# Designing a nanobody against a pentapeptide repeat protein

The target is a pentapeptide repeat-containing protein, or possibly one domain of it. The site is mostly loops, with exposed tryptophans and acidic side chains, beside short stretches of strand and a helix.

Target sequence: MSYADLSNANLSNADLWNANLKNINLSYANLSHAELGGAILSHADLNNTNLSNAELSWVSCWQDVRGLTIVTVQVDTRRSNNQISYVKEFDIWTTGCFQGTLEELRTSIEKTHKHNEKIRNRYYRVIDFILNEVAE

Starting nanobody: QVQLVESGGGLVQAGDSLRLSCAASGRTDDLTAVGWFRQAPGKERERVASIRLDKDRIDYADSVKGRFTISRDNAKRTLYLQMNTLKPEDTAVYYCAAATKNLGNYWGQGTQVTVSS

Numbering is sequential along each chain, rather than following an antibody scheme. Changed residues always belong to the nanobody, whose binding loops are CDR1, CDR2 and CDR3. Structures and outcomes alike come from comparing computed models, not from measurement. Each trial is built on and compared with the best design so far, called the template.

## Trial 1: Ala33Ile, Ala97Leu, Asn105Leu

Ala33 in CDR1 touches target Trp17 and Trp58. In CDR3, Ala97 rests against that same Trp58, while Asn105 hydrogen-bonds to its backbone and that of target Gln99. The changes are predicted to destabilize the complex severely. No reliable pose emerges, perhaps because the larger side chains crowd the tryptophan.

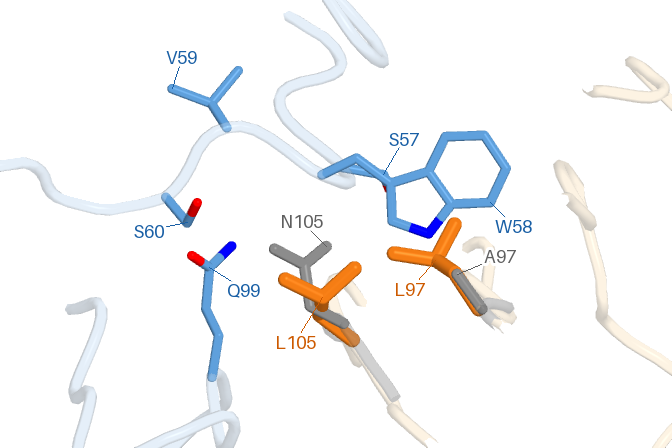
Asn105Leu and Ala97Leu laid onto the template's pose near target Trp58 and Gln99, with old side chains gray, new ones orange and target residues blue. Throughout, dashed lines are the polar contacts of just the one model drawn; the description keeps to bonds found in a majority of the models.

## Trial 2: Ala33Phe, Ser50Tyr, Thr100Asn

Ala33 and CDR2's Ser50 flank target Trp58, and CDR3's Thr100 makes a backbone hydrogen bond with target Ser57. Predicted affinity holds steady. Phe33 adds contact with target Glu55 and Ser57, Tyr50 packs against target Trp17 instead, and Asn100 loses the bond. Gains and losses may cancel.

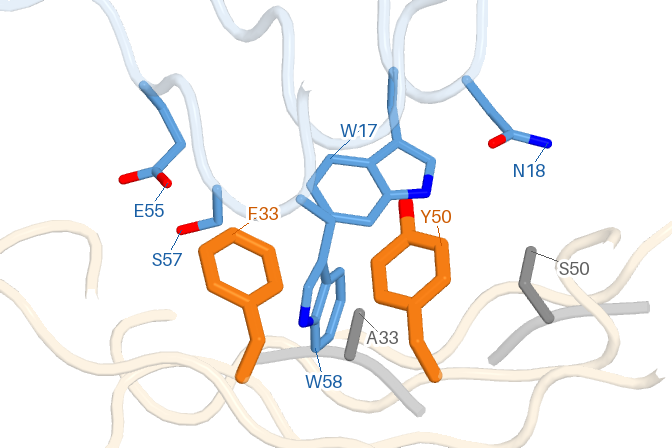
Ala33Phe and Ser50Tyr with target Trp17, Glu55, Ser57 and Trp58.

## Trial 3: Gly35Lys, Ser50Val

Gly35 in CDR1 grazes target Trp58, against which Ser50 packs. Computed binding goes down sharply, and the model finds no dependable pose. A long, charged lysine may not fit where glycine sat, though valine could share the blame.

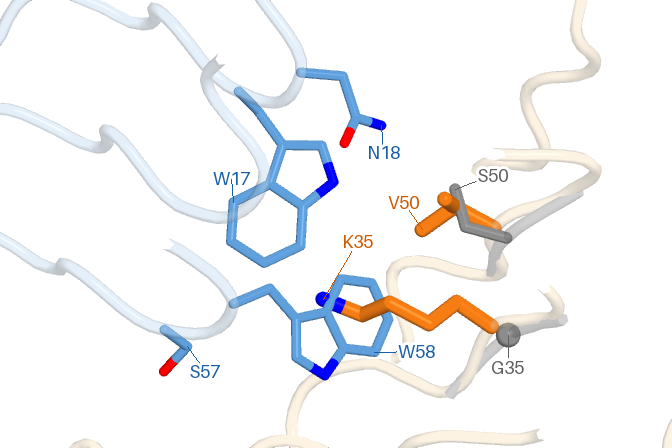
Gly35Lys and Ser50Val laid onto the template's pose beside target Trp17 and Trp58.

## Trial 4: Ser50Ala, Asn105Asp

Both original residues touch target Trp58, and Asn105 also holds target Gln99. The pair is expected to leave affinity about the same. Ala50 keeps its packing, while Asp105 preserves the backbone bonds and adds a hydrogen bond to target Gln99. Similar shapes probably make these swaps tolerable.

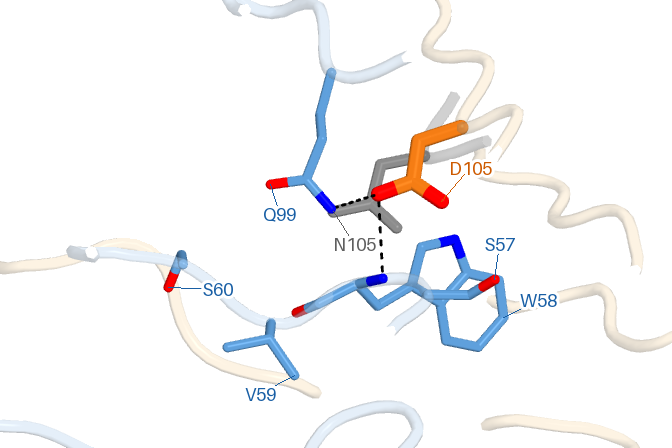
Asn105Asp with target Ser57, Trp58 and Gln99.

## Trial 5: Val34Met, Ala99His

Val34 in CDR1 only brushes target Trp58, whereas Ala99 in CDR3 packs against it. Computed binding hardly moves. The pose shifts, and His99 bonds to that tryptophan's backbone as Asn105 lets go, apparently an even trade.

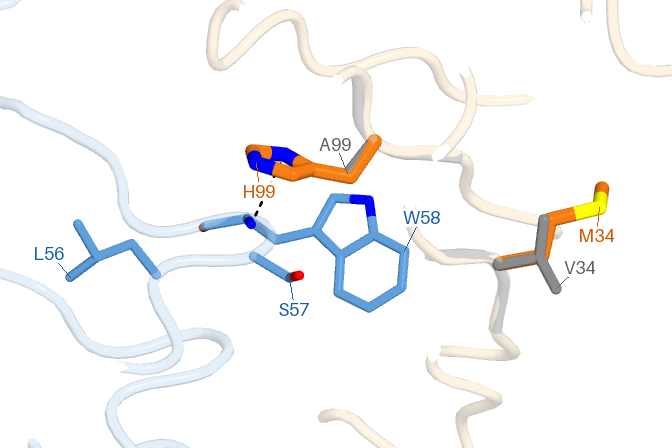
Ala99His and Val34Met near target Ser57 and Trp58, with the old nanobody laid onto the new pose.

## Trial 6: Leu103Thr, Asn105Tyr

Leu103 in CDR3 leans on target Ile92, and Asn105 bonds to the backbone of target Trp58. These changes are predicted to impair binding. Thr103 touches target Leu56 instead, and Tyr105 keeps its packing but loses the Trp58 bond, which may contribute to the decline.

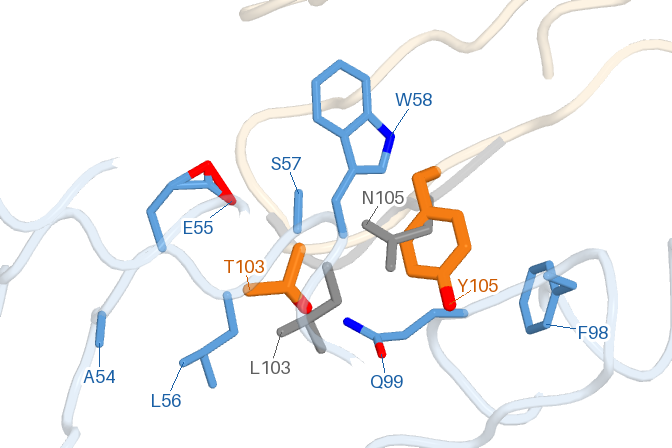
Asn105Tyr and Leu103Thr with target Leu56, Trp58 and Gln99.

## Trial 7: Val34Ile, Ala97Met, Asn102Asp

Val34 skims target Trp58, Ala97 packs against it, and CDR3's Asn102 has no stable partner. Predicted affinity decreases steeply, with no trustworthy pose. Enlarging Ala97 has again accompanied such a collapse, suggesting limited room, but the new negative charge is also suspect.

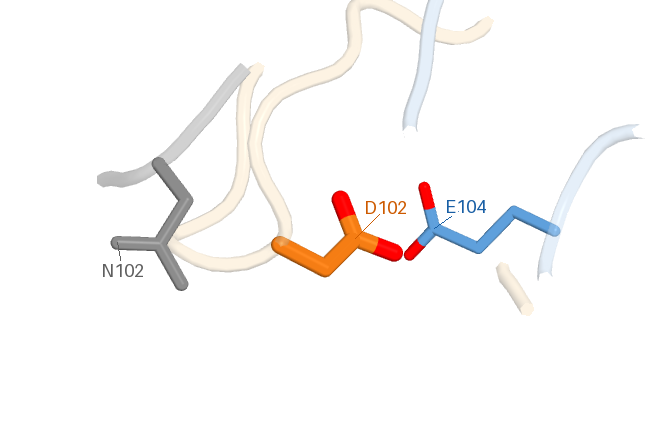
Asn102Asp laid onto the template's pose, with target Glu104.

## Trial 8: Leu103Gly, Gly104Arg

Leu103 packs against target Ile92, while Gly104 lightly touches target Ser57 and Gln99. The changes are predicted to stabilize the complex greatly, and this design becomes the template. Arg104 lies across target Gly100 and Thr101 and forms a salt bridge with target Glu104. Gly103 keeps a backbone bond to target Gln99, and nanobody Lys101 gains one to target Asn53. Glycine's flexibility may let the loop settle while arginine covers new surface.

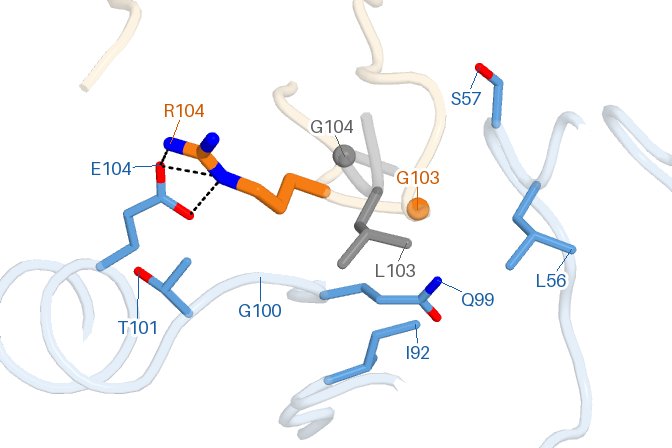
Leu103Gly and Gly104Arg with target Ile92, Gln99, Gly100, Thr101 and Glu104.

## Trial 9: Arg104Gly, Asn105Asp

Arg104 covers target Gly100 and Thr101 and pairs with target Glu104; Asn105 holds target Trp58 and Gln99. Computed binding goes down a long way. Gly104 gives up both packing and salt bridge, and Asp105 loses target Gln99. Since aspartate was tolerated in trial 4, removing the side chain at 104 is the likelier cause.

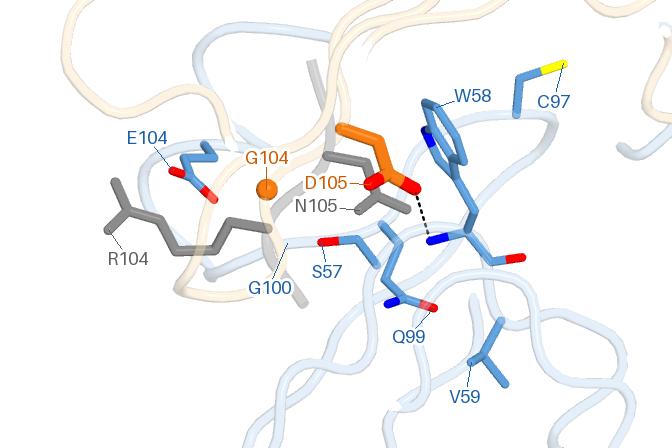
Asn105Asp and Arg104Gly with target Trp58, Gln99, Gly100 and Glu104.

## Trial 10: Lys55Leu, Tyr106Arg

Lys55 in CDR2 forms a salt bridge with target Glu35, and Tyr106 in CDR3 packs against and hydrogen-bonds to target Glu104. The pair is expected to reduce affinity markedly. Leu55 finds no partner, and Arg106 makes a salt bridge with that Glu104. The new charge pair seemingly cannot replace what is lost.

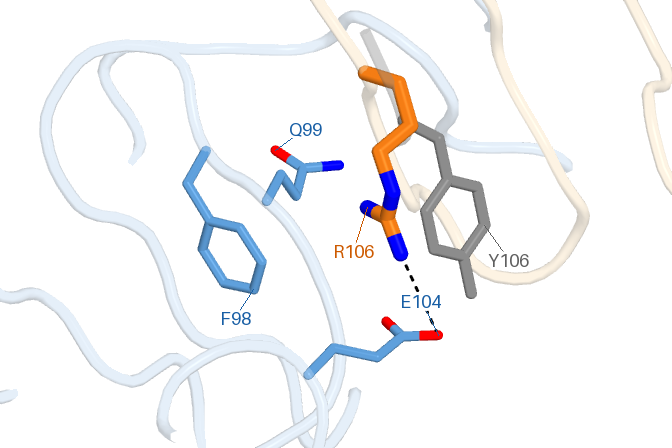
Tyr106Arg with target Phe98, Gln99 and Glu104.

## Trial 11: Lys101Arg, Asn102Arg, Asn105Asp

Lys101 in CDR3 runs along target Asn53 to Leu56, Asn102 grazes target Leu56 and Ile92, and Asn105 holds target Trp58 and Gln99. Predicted affinity decreases substantially. Arg101 gains salt bridges with target Glu35 and Glu55 but packs less widely, Arg102 makes only glancing contact, and Asp105 keeps its bonds. Nanobody Tyr106 loses target Glu104. Poorer packing may outweigh the charge pairs, though the contacts do not settle it.

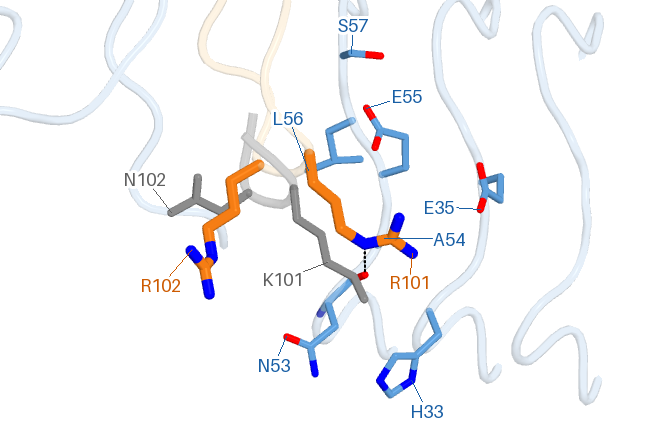
Lys101Arg and Asn102Arg with target Glu35, Asn53, Glu55 and Leu56.

## Trial 12: Thr32Ala, Val34Lys

In CDR1, Thr32 hydrogen-bonds to target Glu55 and Ser57, while Val34 scarcely reaches target Trp58. Predicted affinity is essentially unchanged. Ala32 drops the bonds and Lys34 stays peripheral, so those bonds probably contribute little.

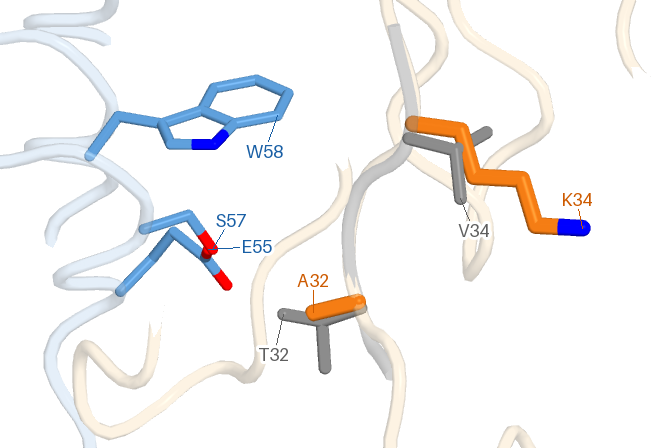
Thr32Ala and Val34Lys with target Glu55, Ser57 and Trp58.

## Trial 13: Lys101Gln, Gly103Tyr

Lys101 bonds to the backbones of target Asn53 and Leu56, and Gly103 makes a backbone bond with target Gln99. The changes are predicted to impair binding badly. Tyr103 packs against target Leu56, Phe90 and Ile92, but Gln101 loses all steady contact. The ring may displace the loop, or the shorter, neutral glutamine may fail to anchor it.

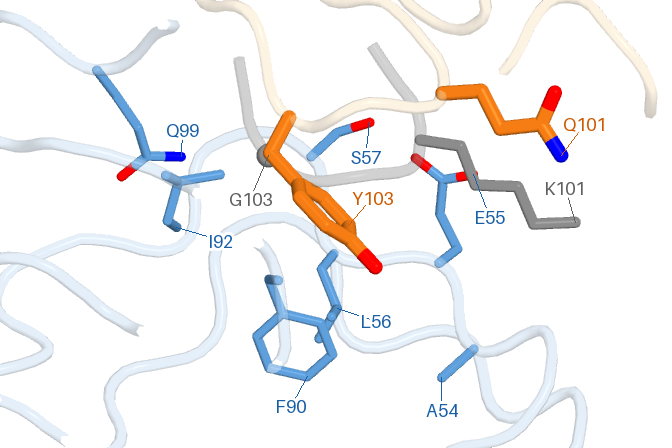
Gly103Tyr and Lys101Gln with target Leu56, Phe90, Ile92 and Gln99.

## Trial 14: Asp59Asn, Asn102Asp

Asp59 in CDR2 rests against target Trp17, and Asn102 brushes target Leu56 and Ile92. Computed binding goes down heavily. Asn59 retains only faint contact, Asp102 has none, and nanobody Arg104 loses its salt bridge. Negative charge at 102 may suit this acidic surface poorly.

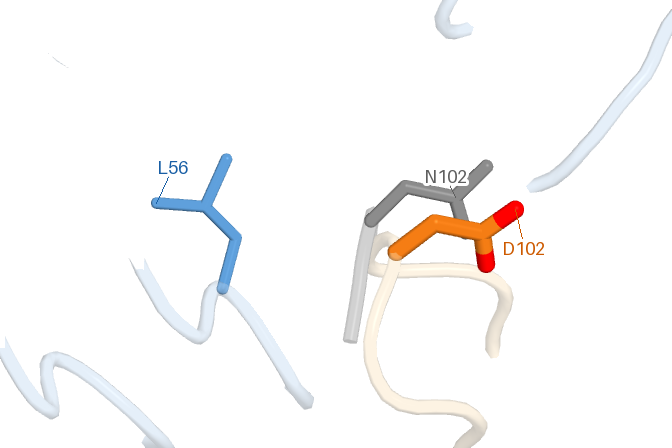
Asn102Asp with target Leu56.

## Trial 15: Asn102Arg, Arg104Ile

Asn102 has only marginal contacts, while Arg104 covers target Gly100 and Thr101 and pairs with target Glu104. These changes are expected to enhance affinity, and the design becomes the template. Arg102 hydrogen-bonds to the backbone of target Phe90, and Ile104 keeps the packing without the salt bridge. This suggests that covering the surface matters more than charge at 104.

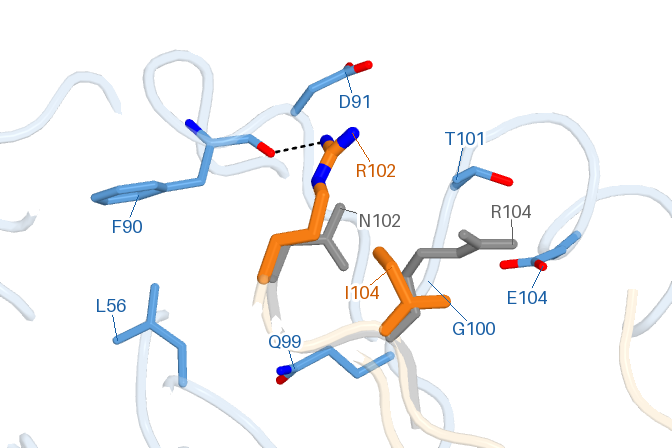
Arg104Ile and Asn102Arg with target Phe90, Asp91, Gly100 and Thr101.

## Trial 16: Thr32Tyr, Ala33Gln

Thr32 hydrogen-bonds to target Glu55, and Ala33 touches target Trp17 and Trp58. The pair is predicted to destabilize the complex considerably. Tyr32 trades its bond for packing, Gln33 adds bonds to target Trp17 and Ser57, and nanobody Lys55 stops packing against target Glu35. These contacts do not readily explain the decline, and phenylalanine was tolerated at 33 earlier.

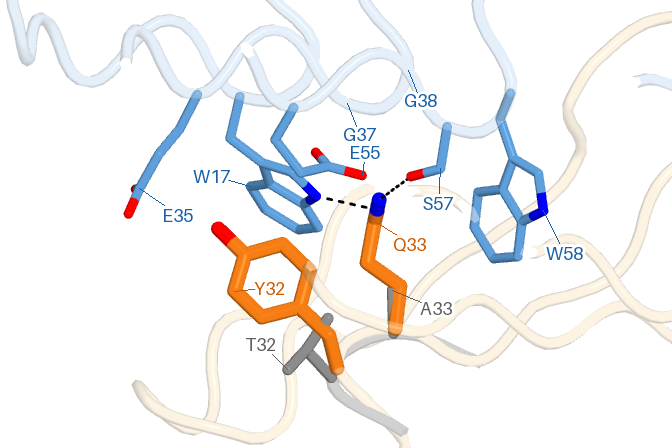
Ala33Gln and Thr32Tyr near target Trp17, Glu55 and Trp58, with the old nanobody laid onto the new pose.

## Trial 17: Thr32Arg, Ile104Ser

Thr32 bonds to target Glu55, and Ile104 covers target Gly100 and Thr101. Predicted affinity decreases sharply. Arg32 forms a salt bridge with target Glu35, and Ser104 hydrogen-bonds to target Glu104 but abandons the packing. As with glycine, a small side chain at 104 probably leaves too much uncovered.

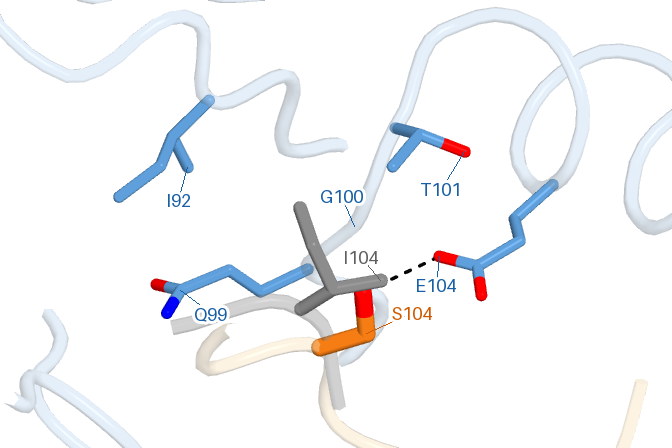
Ile104Ser with target Gly100, Thr101 and Glu104.

## Trial 18: Asp54Asn, Ile58Thr, Asn105His

Asp54 and Ile58 in CDR2 have no lasting target contacts, while Asn105 holds target Trp58 and Gln99. The changes are predicted to improve binding, making this the template. Asn54 and Thr58 remain out of contact, and His105 preserves asparagine's interactions. Nanobody Ser50 and Asp59 gain hydrogen bonds to target Trp58 and Trp17, respectively. The benefit may be indirect and cannot be assigned to one change.

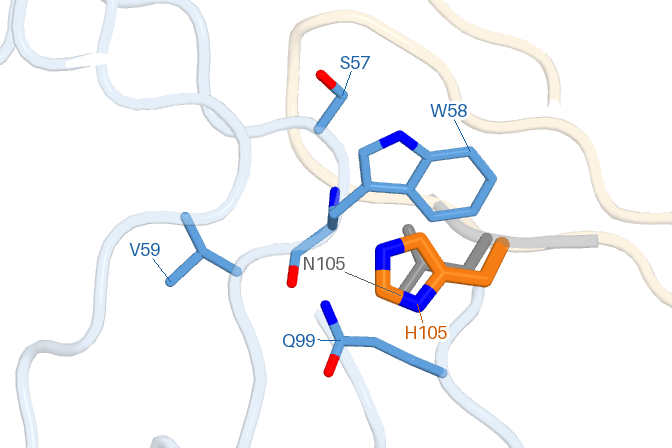
Asn105His with target Ser57, Trp58 and Gln99.

## The final design

The best design overall comes from trial 18 and carries Asp54Asn, Ile58Thr, Asn102Arg, Leu103Gly, Gly104Ile and Asn105His. Its interface is confidently modelled, and its predicted binding is far better than the starting nanobody's.

Final nanobody: QVQLVESGGGLVQAGDSLRLSCAASGRTDDLTAVGWFRQAPGKERERVASIRLNKDRTDYADSVKGRFTISRDNAKRTLYLQMNTLKPEDTAVYYCAAATKRGIHYWGQGTQVTVSS

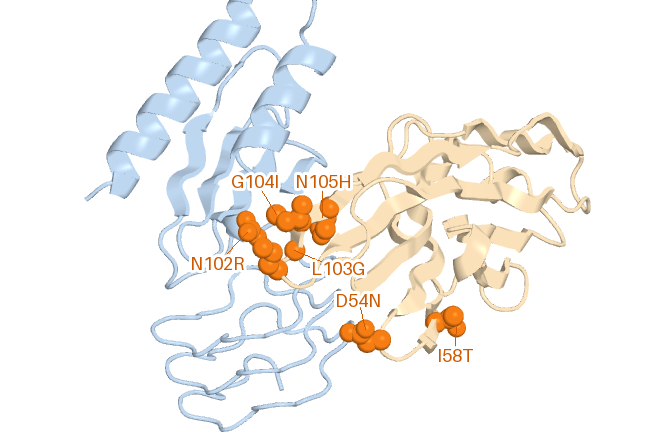
The final complex, with the target pale blue, the nanobody pale orange and side chains that differ from the start as orange spheres.

## What the predictions favor

Target Trp58 is the hub, surrounded by nanobody Ala33, Phe37, Arg47, Ser50, Ala97, Ala99 and His105. The predictions favor keeping nanobody positions 35 and 97 small, and a polar side chain at 105 that bonds to the tryptophan's backbone. Nanobody Arg52 and Arg57 supply positive charge for target Asp15, with Arg52 also reaching target Glu35.

In CDR3, the favored pattern is lysine at 101 along target Asn53 to Leu56, arginine at 102, which finally pairs with target Asp91, and glycine at 103. Position 104 prefers a substantial side chain over target Gly100, and Tyr106 holds target Glu104.

Designs fare poorly with bulk at nanobody position 35 or 97, aspartate at 102, or a small residue at 104 beside Gly103, although each was tested alongside other changes. Avoid trading close packing for an extra salt bridge or hydrogen bond, an exchange that repeatedly accompanies weaker predicted binding.